Nanobody variants against a glutaredoxin domain-containing protein

The target was a glutaredoxin domain-containing protein from the Terrabacteria group.

Target sequence: MTQDRGASLGLSEGIIIYGTDWCPDCIRARRFLDRNKVAYTWIDTDKDRLAEAFVRHSNNGKRIVPTILFPDGTILAEPSDQALAEKLELPE

Starting nanobody, numbered sequentially along the chain: QLQLVESGGGLVQPGGSLRLSCEASGFTSNTIGMGWYRQAPGKQRELVAFIYSVGFIYYADSVKGRFTISRDNAKNTVYLQMNSLRPEDTAIYYCATRSAGGGYNEESYYYWGKGTPVTVSS

In silico complex, binder last:
């Protein structure tokens, strides 16, 4: 799946998950995406000041993980598997 | 094939201003964002300012109110306007892009420019 445009500074073509390795909701979300063979980039907010800043910006100053950025620019925080399925147009 | 070319560095007196530019070429999608890091002699490279592809802008506390990052997507260029410069701003300033991976559970990574030196001294 490639957005074949010349936009050099545009949005990522893939899904980006911001979270932590120990967070149960992060583990659940990653398992859901893995089971459905959905590619994503993992960014560990414990190791990355830019990631933490983005997460807090996206969540009114709160560090809520997982925070998931989609190619269309949509951000979901702590989505349920059902919310992910609906967003990705997958059967749950 | 992604190349980052910084310009605009130089010698300036305290209180002065400089404008850095970083032009990206060969750049494609999958970018999380782009920004500036700096490394002073004897210190580790530190984040200065970053503009995310979604438009959010980050500044280090030490530069808030003095530095402004902006971008011109038509020119694939990011700028850093540095005002009220202080001797402690002396460093090599590096342009960096952060790219997403494309596979399952892949980590992001950085591309770096060669750097442009900034010296703030009387």

All structures and binding effects described here came from computation, and none was measured.

The first design put phenylalanine in place of Tyr52 in the binder's CDR2. The tyrosine had rested against target Leu50 and Phe54 and hydrogen-bonded to the Leu50 backbone. This design outperformed the start in silico and became the parent sequence. Phe52 kept both nonpolar contacts without the hydrogen bond, while binder Ile32 and Arg98 also reached target Leu50. This hydrophobic helix face probably suited a ring with no hydroxyl to bury.

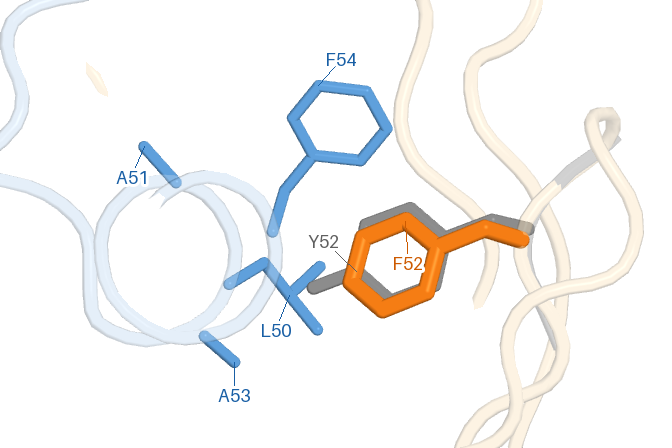
Phenylalanine (orange) in place of binder Tyr52 (gray), with target Leu50, Ala51, Ala53 and Phe54 in blue. In every panel, a dashed line is a polar contact in that particular model; the text counts only contacts that most of the models share.

Threonine was tried in place of Phe56, a CDR2 residue that lay against target Phe54, His57, Ser58 and Ile75. The mutation was expected to hurt greatly and was dropped. The binder could no longer be placed reliably on the target, which suggested that a small polar side chain could not stand in for the broad ring.

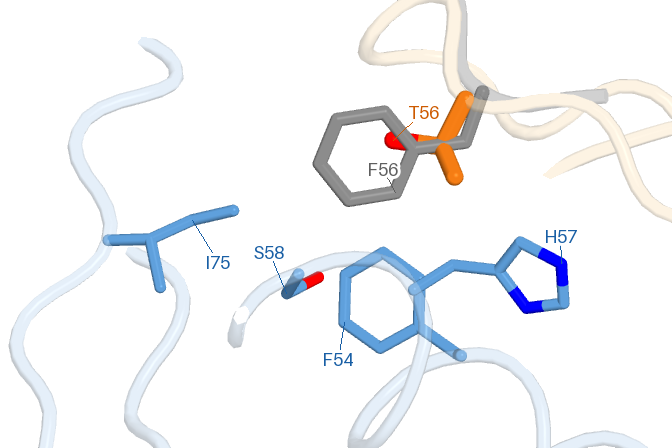
Threonine in place of binder Phe56, with target Phe54, His57, Ser58 and Ile75.

In CDR3, phenylalanine went in place of Arg98, which had formed a salt bridge with target Asp48 and touched Ile43 and Leu50. The design underperformed the parent sequence in silico. The ring still met target Ile43 and Leu50, but the salt bridge was gone and the binder shifted. Nonpolar contact apparently did not make up for the missing charge.

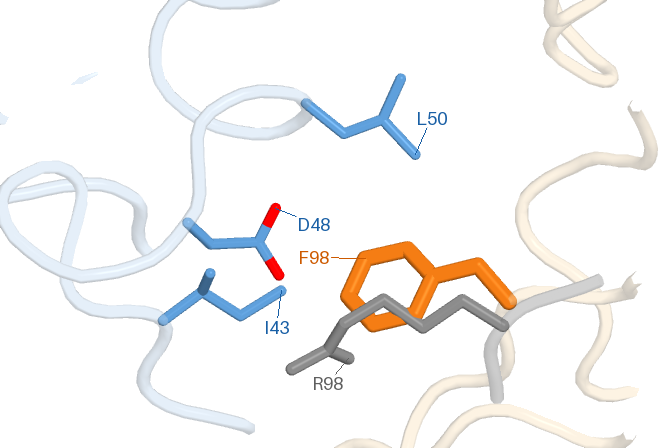
Phenylalanine in place of binder Arg98, with target Ile43, Asp48 and Leu50.

Another design had isoleucine in place of Phe50, whose ring reached from CDR2 to target Leu50. In silico it underperformed by a wide margin. No dependable bound arrangement emerged. Since isoleucine is also hydrophobic, the size or flat shape of the ring was probably what mattered.

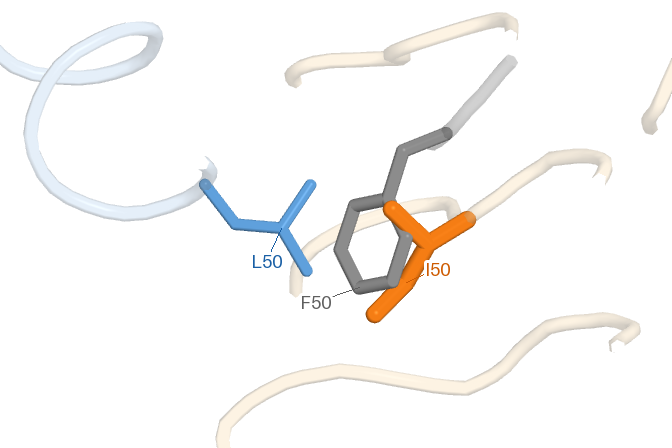
Isoleucine in place of binder Phe50, with target Leu50.

Lysine was introduced in place of Gly26, a CDR1 residue with no lasting contact with the target. This mutation was expected to hurt, and glycine stayed. The lysine found no steady partner either, but the binder moved, separating its Ser53 from target Leu11 and its Arg98 from target Ile43. Direct contacts did not explain the result, although the loop may have needed glycine's flexibility.

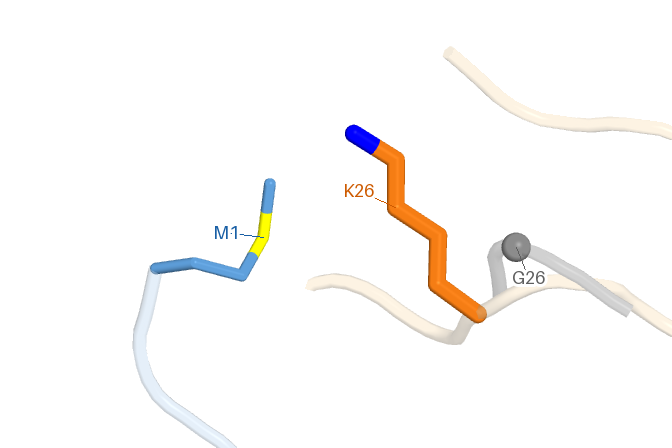
Lysine in place of binder Gly26, with target Met1.

Valine went in place of Ser53 in CDR2, where the serine had hydrogen-bonded to the backbone of target Leu9 and Gly10 and touched Leu11. The design heavily underperformed the parent sequence in silico. Valine lay against the same residues without those hydrogen bonds, and binder Ala100 lost its backbone bond to target Thr41. A wholly nonpolar side chain probably sat poorly beside the polar backbone of this target loop.

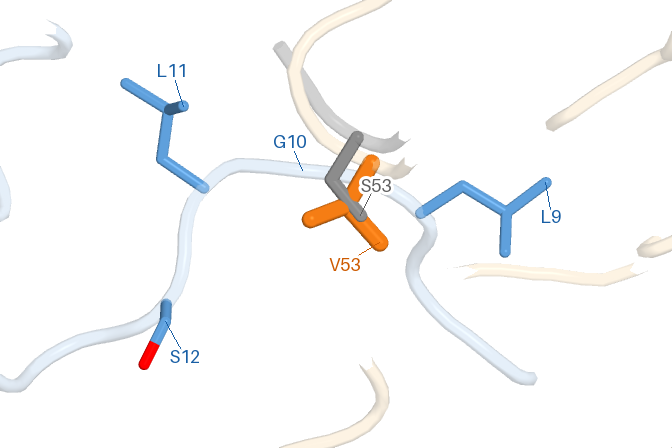
Valine in place of binder Ser53, with target Leu9, Gly10, Leu11 and Ser12.

The next design carried tyrosine in place of Gly101, a CDR3 residue that only grazed target Thr41, Trp42 and Ile43. It performed about as well as the parent sequence in silico and was not kept. The binder repositioned, with the backbones of its Tyr101 and Gly102 hydrogen-bonding to target Thr41. The ring itself found no steady contact, which may be why the added bulk brought no benefit.

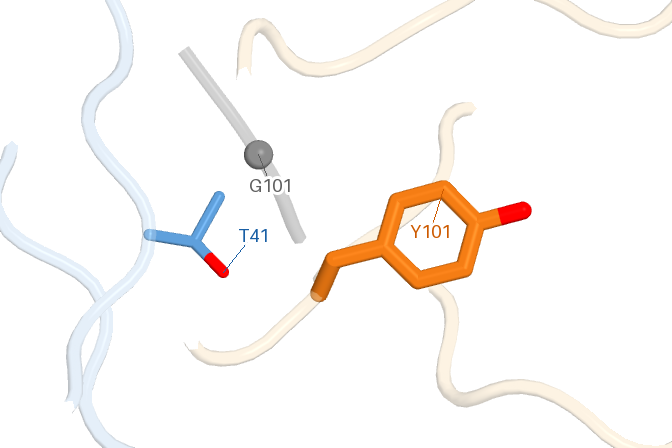
Tyrosine in place of binder Gly101 near target Thr41, with the old binder laid onto the new pose.

Arginine was tried in place of Glu107, a CDR3 residue that had no consistent partner on the target. The charge reversal was expected to help, and it joined Phe52 in the parent sequence. Arg107 only brushed target Thr41 and Trp42, but the binder settled differently. Its Ile32 moved from target Leu50 to Ile16, its Phe56 reached target Ala53, and its Tyr58 met target Leu50. No direct bond explained the gain, which may have come from the altered charge or loop position.

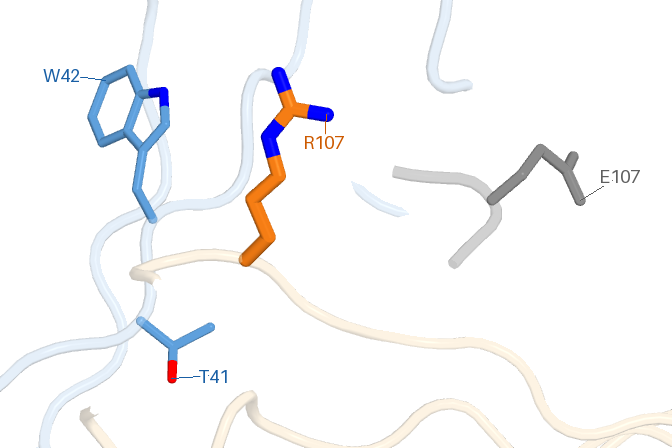
Arginine in place of binder Glu107 near target Thr41 and Trp42, with the old binder laid onto the new pose.

Histidine went in place of Phe56 in CDR2, where the ring now covered target Ala53, Phe54 and His57. In silico, this design underperformed the updated parent sequence. Histidine stayed against target Phe54 and His57 and hydrogen-bonded to the latter, but lost Ala53. Together with the threonine result, this suggested that a large nonpolar surface was worth more here than a polar bond.

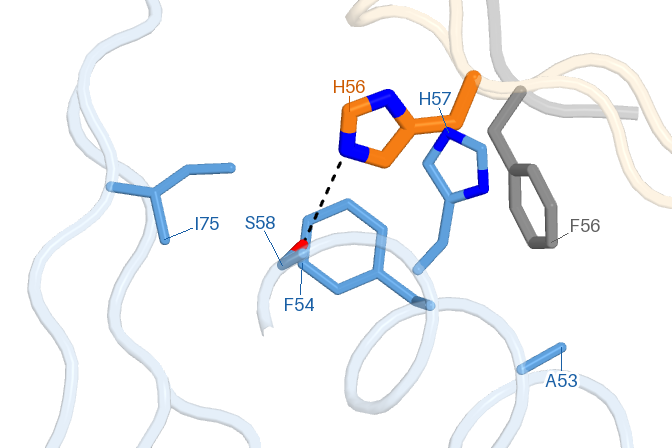
Histidine in place of binder Phe56, with target Ala53, Phe54, His57, Ser58 and Ile75.

In CDR3, valine was put in place of Ser108, which sat against target Ile43. The mutation was expected to hurt and was set aside. Valine also touched Ile43, but binder Glu106 lost its backbone pairing with target Trp42. The branched side chain may have disturbed the way CDR3 lay along the target strand.

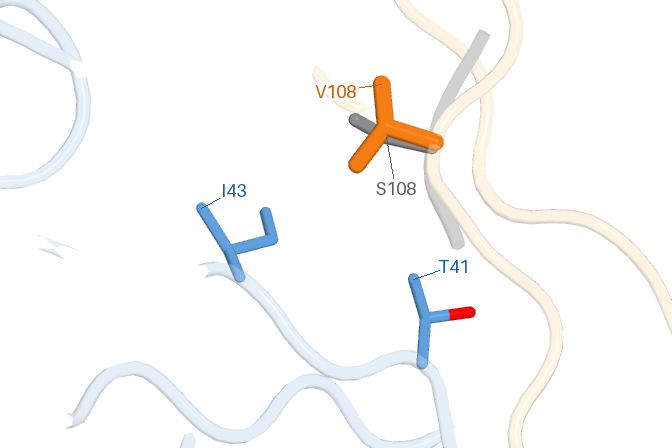
Valine in place of binder Ser108, with target Thr41 and Ile43.

A CDR1 design had arginine in place of Ser29, which had touched and hydrogen-bonded to target Glu13. It was expected to make little difference, so serine remained. Arginine formed a salt bridge with the same glutamate. On a loop probably open to water, that charge pair may have been worth no more than the bond it replaced.

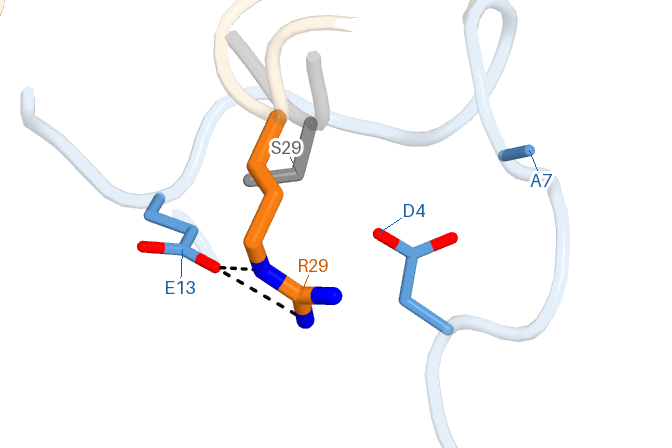
Arginine in place of binder Ser29, with target Asp4, Ala7 and Glu13.

Aspartate went in place of Glu106, a CDR3 residue whose backbone paired with that of target Trp42. The design outperformed the parent sequence in silico, and Asp106 was carried forward with Phe52 and Arg107. Its backbone hydrogen-bonded to target Tyr40 as well as Trp42. With the charge unchanged, the shorter side chain probably let CDR3 fit more neatly along the edge of the target strand.

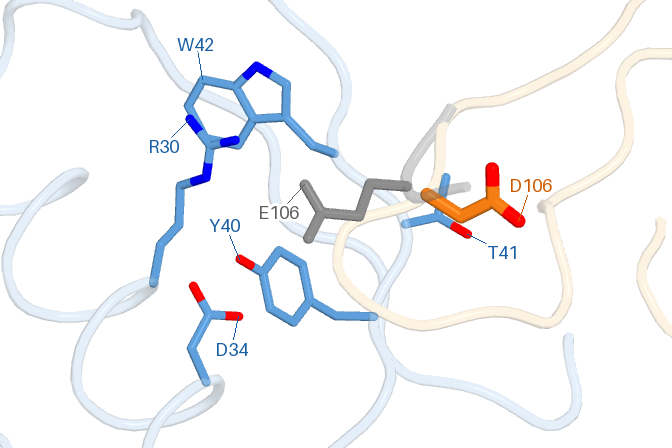
Aspartate in place of binder Glu106, with target Arg30, Asp34, Tyr40, Thr41 and Trp42.

Threonine was tried in place of Ser53, the CDR2 residue that bonded to the backbone of target Leu9 and Gly10 and lay against Leu11. In silico the design roughly matched the parent sequence, which stayed unchanged. Threonine lost those hydrogen bonds and only skimmed Leu11, so the bonds themselves did not appear essential. Given how poorly the similarly shaped valine had fared, having a hydroxyl here seemed to matter more.

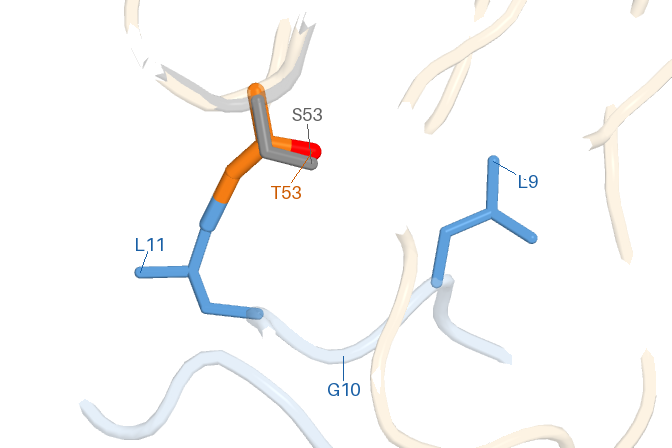
Threonine in place of binder Ser53, with target Leu9, Gly10 and Leu11.

Tyrosine went in place of Arg98 in CDR3, where arginine had leaned on target Ile43 and paired with the charge of Asp48. This mutation was expected to hurt severely and was not retained. Tyrosine kept the Ile43 contact and offered Asp48 a neutral hydrogen bond, while binder Asn30 lost its bond to the backbone of target Glu13. Both aromatic replacements pointed to a need for positive charge, though the contacts did not clearly explain the larger loss with tyrosine.

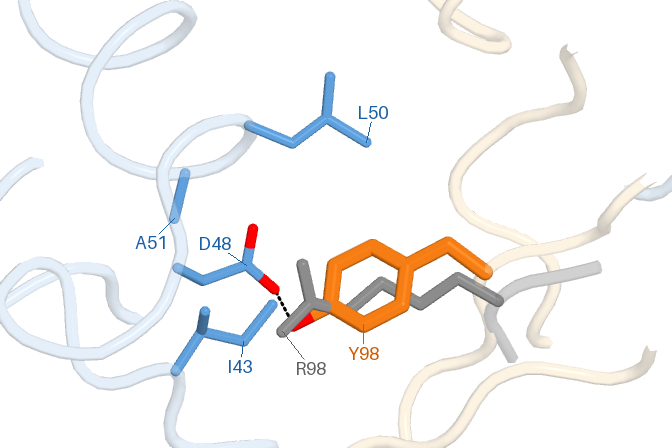
Tyrosine in place of binder Arg98, with target Ile43, Asp48, Leu50 and Ala51.

Another CDR3 design carried methionine in place of Asn105. The asparagine had hydrogen-bonded to target Arg30 and Tyr40, besides resting on Tyr40 and pairing with its backbone. The design underperformed in silico. Methionine preserved the packing and backbone pairing but not the side-chain hydrogen bonds, so the polar amide was probably doing useful work.

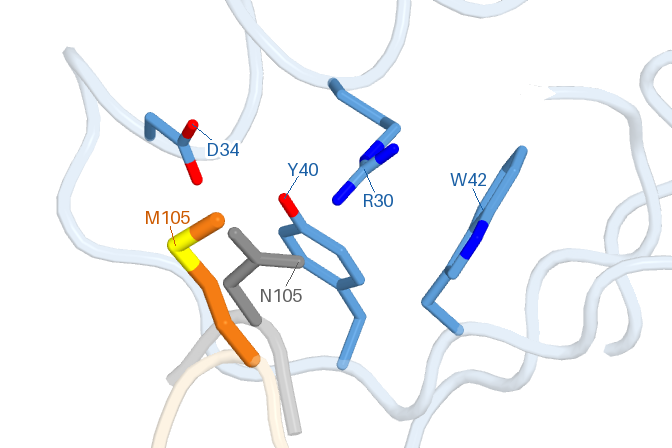
Methionine in place of binder Asn105, with target Arg30, Asp34, Tyr40 and Trp42.

Isoleucine was put in place of Ser108, the CDR3 neighbor of target Ile43. The mutation was expected to hurt, and serine was kept. Isoleucine touched Ile43, while binder Arg98 left that residue for target Leu50. As with valine, a bulkier branched side chain seemed to unsettle nearby contacts without gaining a new partner.

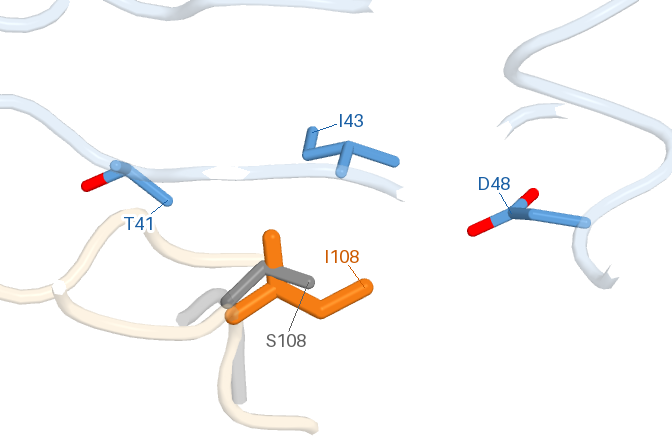
Isoleucine in place of binder Ser108, with target Thr41, Ile43 and Asp48.

Arginine in place of Ser29 was also tested in the parent sequence containing Asp106, where the CDR1 serine still touched and hydrogen-bonded to target Glu13. The two designs were about level in silico, and the mutation was not adopted. A salt bridge to Glu13 again replaced the hydrogen bond, apparently an even exchange.

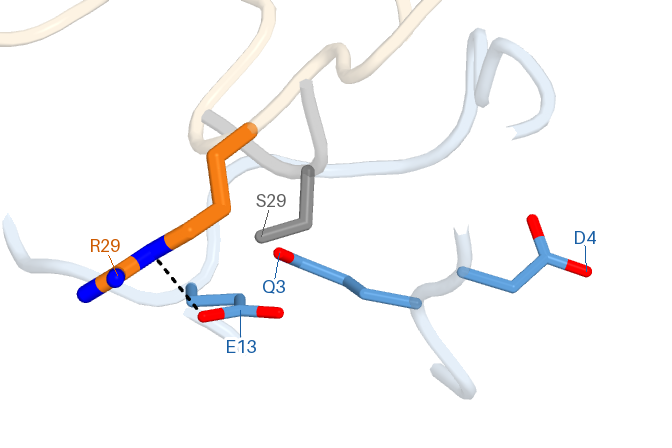
Arginine in place of binder Ser29, with target Gln3, Asp4 and Glu13.

The best design overall had phenylalanine in place of Tyr52, aspartate in place of Glu106 and arginine in place of Glu107. It far outperformed the starting nanobody in silico, and its interface was predicted with confidence.

Final sequence: QLQLVESGGGLVQPGGSLRLSCEASGFTSNTIGMGWYRQAPGKQRELVAFIFSVGFIYYADSVKGRFTISRDNAKNTVYLQMNSLRPEDTAIYYCATRSAGGGYNDRSYYYWGKGTPVTVSS

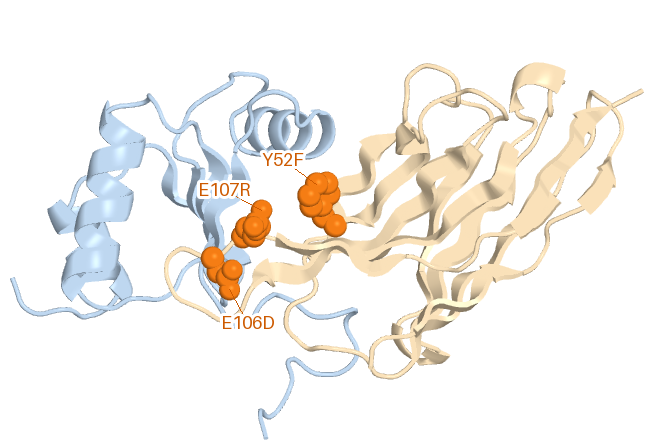
The whole final complex, with the target in pale blue, the binder in pale orange and the side chains that differ from the start as orange spheres.

The predictions favored a binder that covered the target helix around Leu50, Ala53, Phe54 and His57 with nonpolar aromatic rings. Phenylalanine was the best residue tried at binder positions 50, 52 and 56, and smaller or more polar alternatives did worse. Beside the target loop from Leu9 to Leu11, binder position 53 suited a small side chain with a hydroxyl, either serine or threonine.

In CDR3, the predictions favored Arg98 for its salt bridge to target Asp48, Asn105 for its hydrogen bonds to target Arg30 and Tyr40, and Asp106 for backbone pairing with target Tyr40 and Trp42. They also preferred arginine to glutamate at binder position 107, despite little direct contact. The binder changes to avoid were aromatic rings at 98, branched hydrophobic residues at 108, valine at 53, methionine at 105 and lysine at 26. Arginine at 29 and tyrosine at 101 were tolerated, but neither improved predicted binding.